Designing a minibinder against a flavodoxin-like protein

The target is a flavodoxin-like domain-containing protein from Planococcaceae.

Target sequence: MKIGIIVHSQTGHTLLVGERLREKLQSDGHEVRLMRMQNLEKEEAKNPTDVQLDSLPETKGYDALIFGAWVQGFTLCPGFIKYAEQLPDLGQASVSCFLTQQFRYKWMGGNRAMSKMTTSLETKGAVVKSTAIINWSHKKREQQIEELAERFTRQYKA

Starting binder sequence: SSPRRRRMRRTLKKRIRLTKEMIEDYREELRNSSDRGERRSLKNQIFMLQQLLASLKRQLAAA

Backbone model:
């Protein structure tokens, strides 16, 4: 399959998860494109209206899409919100979503951020197949990433 | 009080306890850290968890 992985990543944590997904999907024989977005401004933007993105990755031409973002404070990062608002109709595209969050428990922002992320994509017509939240400070972080990669890539087996 | 309010209060009390435990875990990591970047990150995380703890306590008082 041709799979697009689109991440918003400021410090590289979300990008690292995207890289692990790309490696596993490529080893399974898929054509994979990993695309990163960052906010241009150096100071932390609190609202989507204050964000300028360095790129707007294209969503067309893929058999499936994987979106990655991160929890800023206790909600979805404004950069991803800004990107999602500008998306075209996704035409019932199959999508999966992952978030990285600093804190251990999903109720510390991750659940709220994931709900906002999936709702934004569904409003654009996407069909959300799988979701995952990685707790970056957790001692089992690598196991969480491996479990995410296995679960997400299982849905693309030929 | 309703069953929903009792469950809400129980959840908030558990979240308050877990948040306090995380703050103490991060304080221990901070005491054992000599790297300036790591120390700054830990201090910021403790501050954020303290803000969350205050919010949870306010929610419990209103429940």
């Amino acid at each position: 399959m041709k799979i697009g992985i689109i991440v918003h990543s400021q410090t590289g944590h979300t990008l690292l998860v995207g890289e692990r997904l790309r490696e596993k999907l490529q080893s399974d024989g898929h054509e994979v494109r990993l695309m990163r977005m960052q906010n241009l401004e150096k100071e932390e933007a609190k609202n989507p209206t204050d964000v300028q993105l360095d790129s707007l990755p294209e969503t067309k031409g893929y058999d499936a899409l994987i979106f990655g973002a991160w929890v800023q404070g206790f909600t979805l990062c404004p950069g991803f919100i800004k990107y999602a608002e500008q998306l075209p109709d996704l035409g019932q595209a199959s999508v999966s979503c992952f978030l990285t969050q600093q804190f251990r428990y999903k109720w510390m922002g991750g659940n709220r951020a994931m709900s906002k992320m999936t709702t934004s994509l569904e409003t654009k017509g996407a069909v959300v197949k799988s979701t995952a939240i990685i707790n970056w400070s957790h001692k089992k972080r690598e196991q969480q990433i491996e479990e995410l990669a296995e679960r997400f890539t299982r849905q693309y087996k030929a | 009080s309703s069953p929903r309010r009792r469950r809400m209060r129980r959840t908030l009390k558990k979240r308050i306890r877990l948040t306090k435990e995380m703050i103490e875990d991060y304080r221990e990591e901070l005491r054992n850290s000599s790297d300036r970047g790591e120390r700054r990150s830990l201090k910021n995380q403790i501050f954020m968890l303290q803000q969350l703890l205050a919010s949870l306590k306010r929610q419990l008082a209103a429940a």

All structures and outcomes here are computed predictions, and none has been tested by experiment.

1. Problem: The binder's Gln45, in helix 2, hydrogen-bonds to target Gln102 and packs against both that residue and Phe103. Is the Gln45Phe variant worth pursuing for binding? Solution: Yes, it is predicted to bind better. The new ring gives up the hydrogen bond but still packs against both target residues, and the binder's Tyr26 now hydrogen-bonds to target Gln102. The likely gain is better nonpolar packing on Phe103, with Gln102 keeping a polar partner. Gln45Phe is carried into the parent sequence, the best design so far and the basis for further mutation.

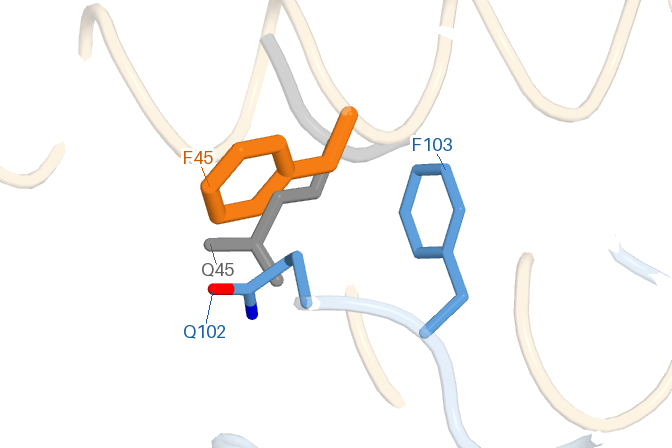
Gln45Phe beside target Gln102 and Phe103, with the old side chain in gray, the new one in orange and the target's residues in blue. These views use one predicted model apiece and draw its polar contacts as dashes; a bond that most other predictions lack is treated as absent in the text.

2. Problem: The binder's Arg15, in helix 1, lies against target Trp107. Is the Arg15Tyr variant expected to enhance binding? Solution: No, predicted binding falls sharply, and the mutation is dropped. The binder has no reliable placement on the target, leaving no new contacts to examine. Arginine can lay its long chain and positive tip across a tryptophan ring, and a stiff, neutral tyrosine may be unable to reproduce that fit.

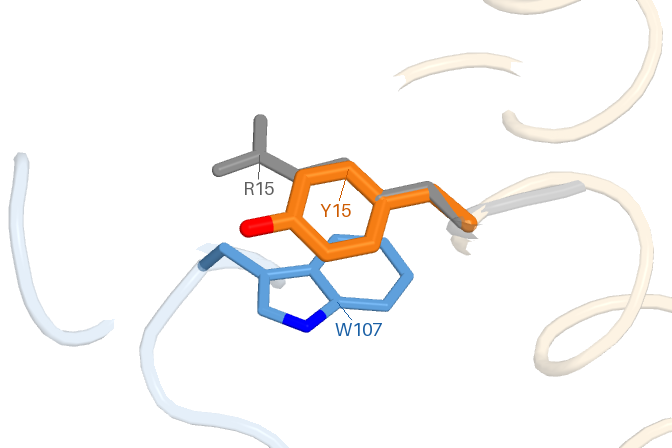
Arg15Tyr near target Trp107, with the variant overlaid on the parent's pose.

3. Problem: The binder's Tyr26, in helix 1, hydrogen-bonds to target Gln102 and packs against Phe103. In predicted binding, is the Tyr26Ile variant an improvement or a regression from the parent sequence? Solution: A regression, so tyrosine stays. Ile26 makes no consistent contact with the target. It is shorter and has no hydroxyl, which probably costs it both the reach for packing and the means to form the hydrogen bond.

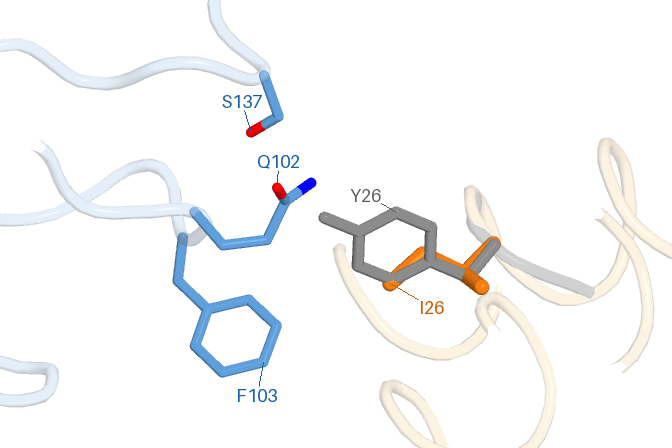
Tyr26Ile with target Gln102, Phe103 and Ser137.

4. Problem: Glutamate would reverse the charge of the binder's Arg15, which rests on target Trp107. Is the Arg15Glu variant worth pursuing for binding? Solution: No, it is predicted to bind far worse and is set aside. The modelled complex is too uncertain to interpret. The electron-rich face of tryptophan generally welcomes a positive charge, so a shorter, negative side chain is plausibly a poor partner.

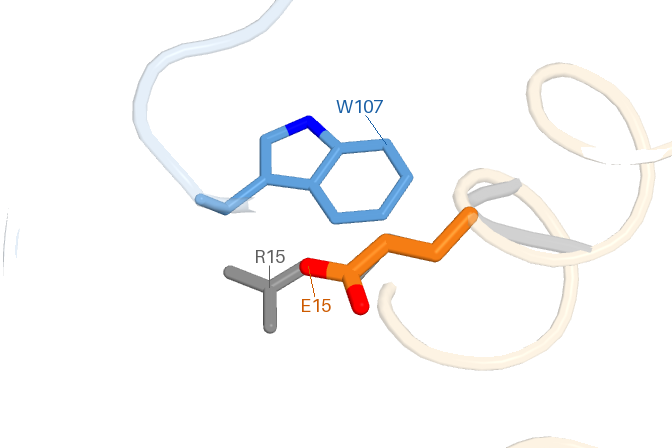
Arg15Glu near target Trp107, shown on the parent's pose.

5. Problem: The binder's Leu49, in helix 2, packs against target Phe103 and Met108. Does the Leu49Phe variant enhance predicted binding? Solution: No, it greatly reduces it, and leucine stays. No dependable binding arrangement emerges. Both side chains are hydrophobic, so shape is the likelier issue: a broad, flat ring may not fit the space that leucine fills.

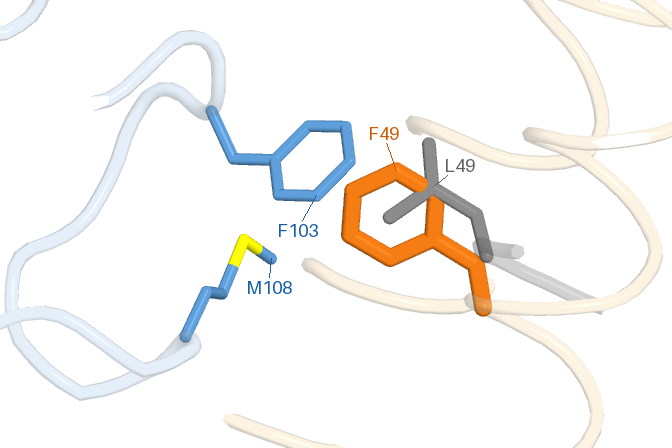
Leu49Phe beside target Phe103 and Met108.

6. Problem: Arginine would put a long, charged side chain where the binder's Leu49 meets target Phe103 and Met108. Is the Leu49Arg variant predicted to be an improvement or a regression? Solution: A large regression, and it is discarded. The binder's position on the target becomes uncertain. Arginine probably brings excess length, along with a charge that is costly to remove from water between two nonpolar neighbors.

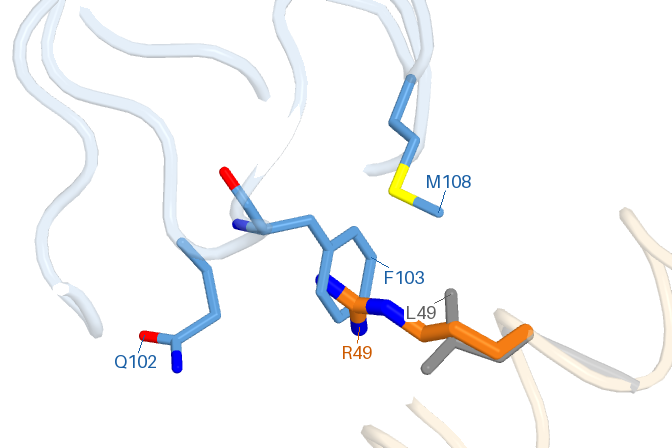
Leu49Arg near target Gln102, Phe103 and Met108, overlaid on the parent's pose.

7. Problem: The binder's Thr19, in helix 1, only grazes target Trp107 and Met108. Is the Thr19Glu variant worth pursuing for binding? Solution: No, predicted binding is much worse, so threonine remains. There is no trustworthy pose, and the loss of such light contacts does not explain so large a drop. Perhaps glutamate pushes extra bulk and charge into the edge of a nonpolar patch.

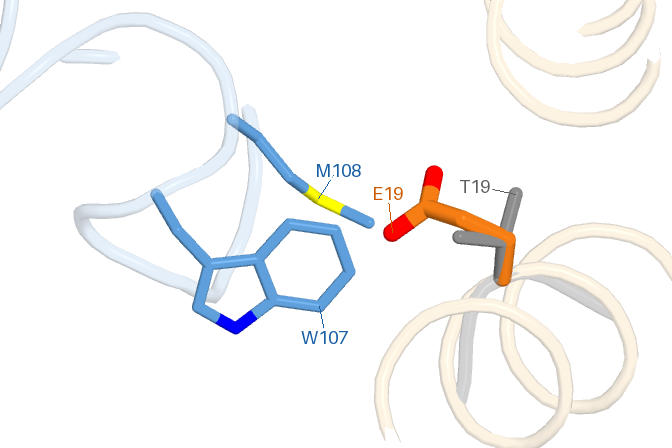
Thr19Glu near target Trp107 and Met108, placed on the parent's pose.

8. Problem: The binder's Met48, in helix 2, packs against target Gly73, Phe74 and Phe103. Is the Met48Val variant expected to enhance binding? Solution: No, it reduces predicted binding and is not kept. Val48 still touches the target's two phenylalanines but no longer reaches Gly73. Valine probably fills the space less completely, and its branching next to the backbone is also less favorable in a helix.

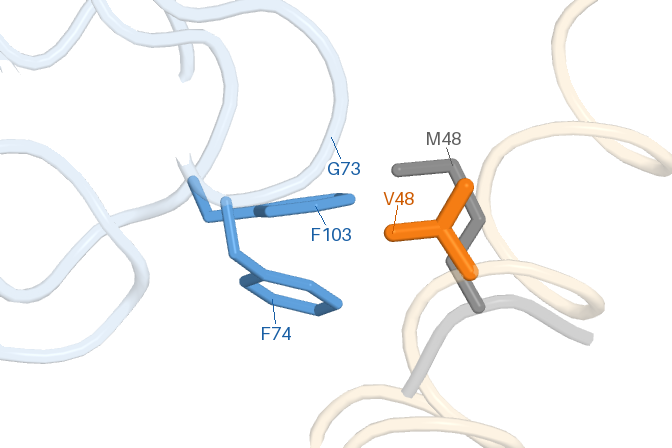
Met48Val with target Gly73, Phe74 and Phe103.

9. Problem: Leucine is another nonpolar option for the binder's Met48, which contacts target Gly73, Phe74 and Phe103. In predicted binding, is the Met48Leu variant an improvement or a regression? Solution: An improvement, and Met48Leu joins Gln45Phe in the parent sequence. Leu48 touches the same target residues as methionine, so the contacts alone do not explain the gain. Leucine reaches farther than valine, suits a helix, and may lose less freedom than flexible methionine on binding.

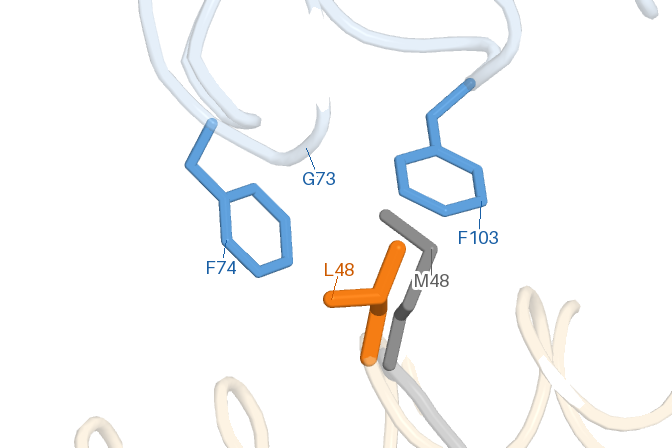
Met48Leu with target Gly73, Phe74 and Phe103.

10. Problem: The parent sequence now carries Leu48, and its Arg15 still packs against target Trp107. Is the Arg15Tyr variant worth pursuing in this background? Solution: No, it is again predicted to bind far worse and is dropped. As before, the binder cannot be placed with confidence. The change in helix 2 apparently does not make up for losing arginine in helix 1.

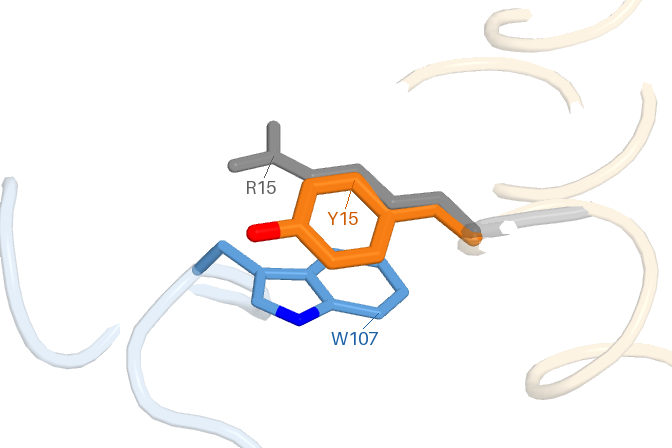
Arg15Tyr near target Trp107, superimposed on the parent's pose.

11. Problem: In this same parent sequence, glutamate can replace the Arg15 that lies against target Trp107. Does the Arg15Glu variant enhance predicted binding here? Solution: No, it reduces it severely, and arginine is retained. The complex again lacks a credible arrangement. Since neutral tyrosine also fares badly, the loss of arginine probably matters in itself, beyond any penalty for the negative charge.

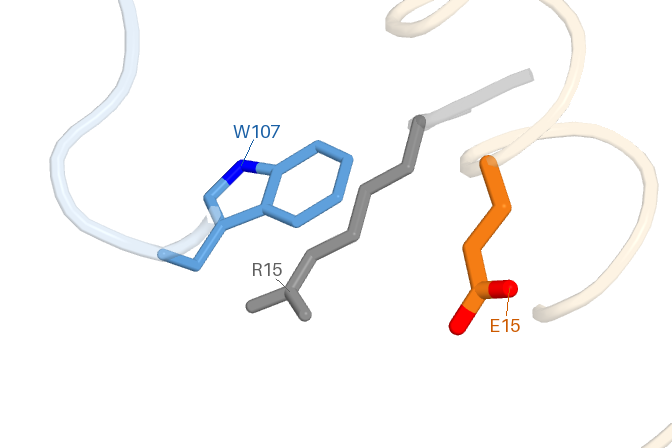
Arg15Glu beside target Trp107.

12. Problem: The binder's Met22, in helix 1, packs against target Phe103, Arg104, Tyr105 and Met108. Is the Met22Gln variant predicted to be an improvement or a regression? Solution: An improvement, and it enters the parent sequence. Gln22 keeps the packing on target Phe103 and Arg104 and loses that on Tyr105 and Met108. In exchange, it hydrogen-bonds to the backbone of target Arg104 and to Ser137, while the binder's Asp25 gains a salt bridge with Arg104. Glutamine resembles methionine in length, but its amide can pair with polar groups, and these new links probably outweigh the lost packing.

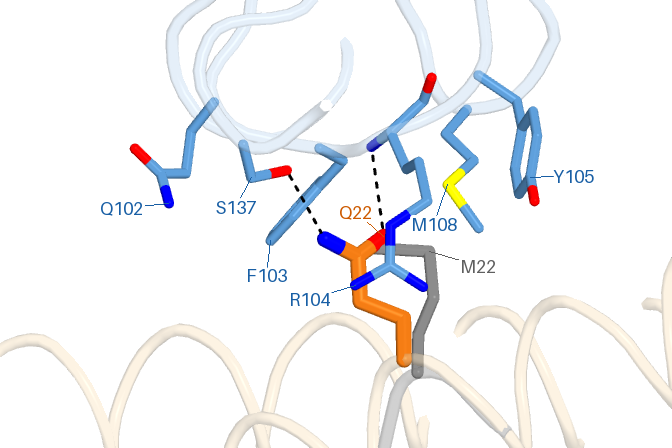
Met22Gln among target Gln102, Phe103, Arg104, Tyr105, Met108 and Ser137.

13. Problem: One helical turn from Gln22, the binder's Tyr26 still hydrogen-bonds to target Gln102 and packs against Phe103. Is the Tyr26Leu variant worth pursuing for binding? Solution: No, it is predicted to bind far worse, and tyrosine stays. The binder has no well-defined position on the target. Like isoleucine, leucine lacks both the ring and the hydroxyl, so these variants cannot tell us which matters more.

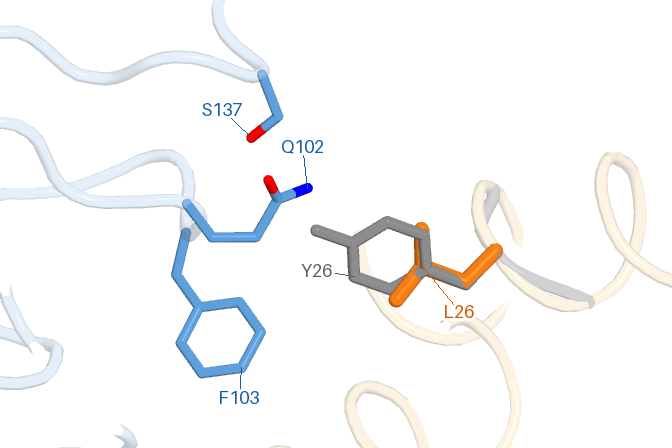
Tyr26Leu near target Gln102, Phe103 and Ser137, overlaid on the parent's pose.

14. Problem: Isoleucine would offer a purely hydrophobic side chain where the binder's Arg15 meets target Trp107. Is the Arg15Ile variant expected to enhance binding? Solution: No, predicted binding drops steeply, and the mutation is rejected. Ile15 does still pack against target Trp107, so merely touching the ring seems insufficient. Tyrosine, glutamate and isoleucine all lack arginine's long, flexible chain and positive charge, and either feature could be what this position needs.

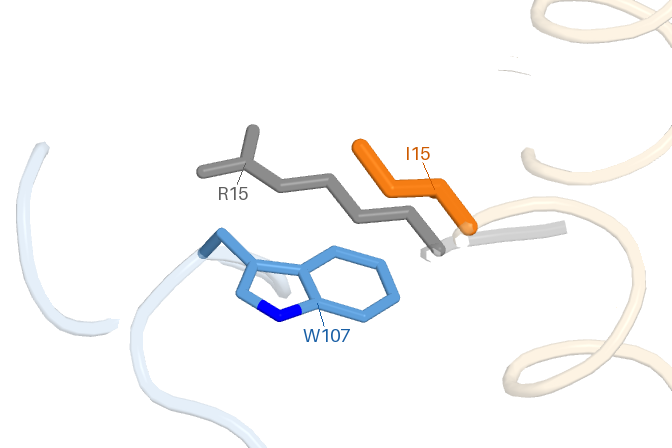
Arg15Ile beside target Trp107.

15. Problem: The binder's Leu52, in helix 2, packs against target Phe74 and Met108. In predicted binding, is the Leu52Thr variant an improvement or a regression? Solution: A large regression, so leucine is kept. The prediction yields no reliable complex. Threonine is smaller, more polar and less suited to a helix, and it probably leaves these nonpolar target residues poorly covered.

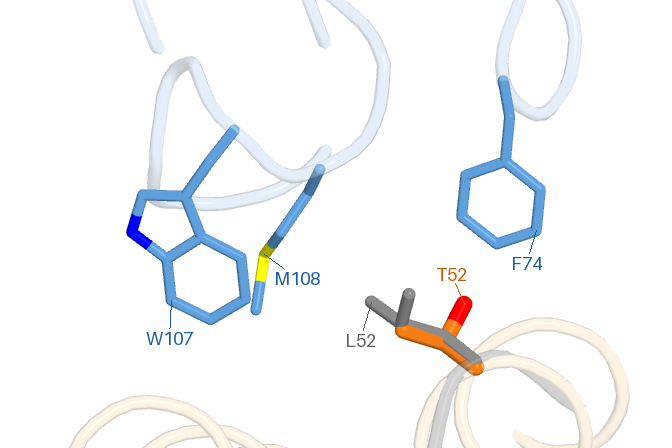
Leu52Thr near target Phe74, Trp107 and Met108, shown on the parent's pose.

16. Problem: Aspartate is branched much like the binder's Leu49, which packs against target Phe103 and Met108, but it carries a negative charge. Is the Leu49Asp variant worth pursuing for binding? Solution: No, it is predicted to bind much worse and is discarded. How the binder would sit is left unresolved. Together with the phenylalanine and arginine variants, this suggests that the position needs both leucine's size and its nonpolar character.

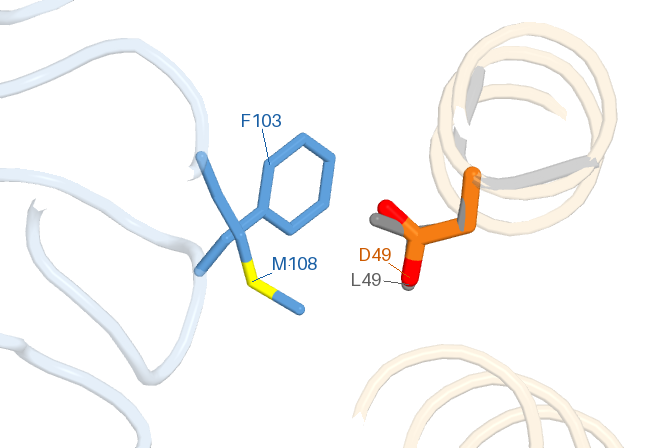
Leu49Asp near target Phe103 and Met108, placed on the parent's pose.

The best design overall carries Gln45Phe, Met48Leu and Met22Gln. It is predicted to bind far better than the starting binder, and its interface is modelled with confidence.

Final binder sequence: SSPRRRRMRRTLKKRIRLTKEQIEDYREELRNSSDRGERRSLKNFIFLLQQLLASLKRQLAAA

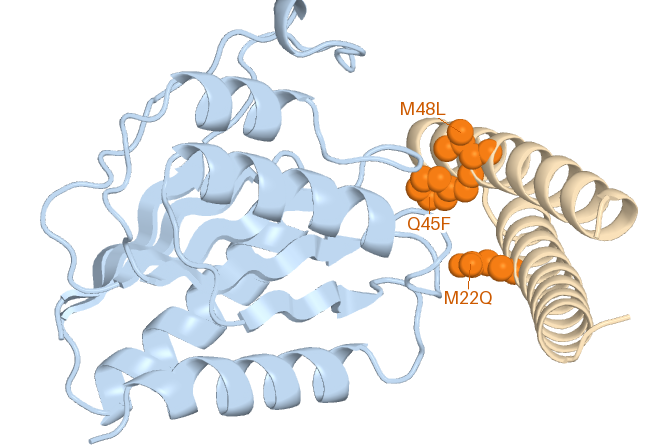
The whole final complex, with the target in pale blue, the binder in pale orange and the side chains that differ from the start as orange spheres.

What does this target want from a binder? The predictions favor two helices that cover its exposed nonpolar loop residues and pair with the polar groups alongside. In helix 2, they favor phenylalanine at position 45, against target Gln102 and Phe103, followed by well-fitted leucines. The binder's Leu48 packs on target Phe74 and Phe103, Leu49 on Phe103 and Met108, and Leu52 on Phe74 and Met108.

In helix 1, the predictions favor arginine at position 15 against target Trp107, glutamine at 22 to hydrogen-bond with the Arg104 backbone and Ser137, and tyrosine at 26 to bond with Gln102 while packing on Phe103. The binder's Leu18 also packs on target Tyr105 and Trp107, and its Asp25 forms a salt bridge with target Arg104, though neither is tested by mutation.

The predictions disfavor replacing the binder's Arg15 with tyrosine, glutamate or isoleucine, and trading its Tyr26 for a shorter aliphatic residue. They also weigh against charge or a bulky ring at position 49, glutamate at 19, and the small, branched valine at 48 or threonine at 52.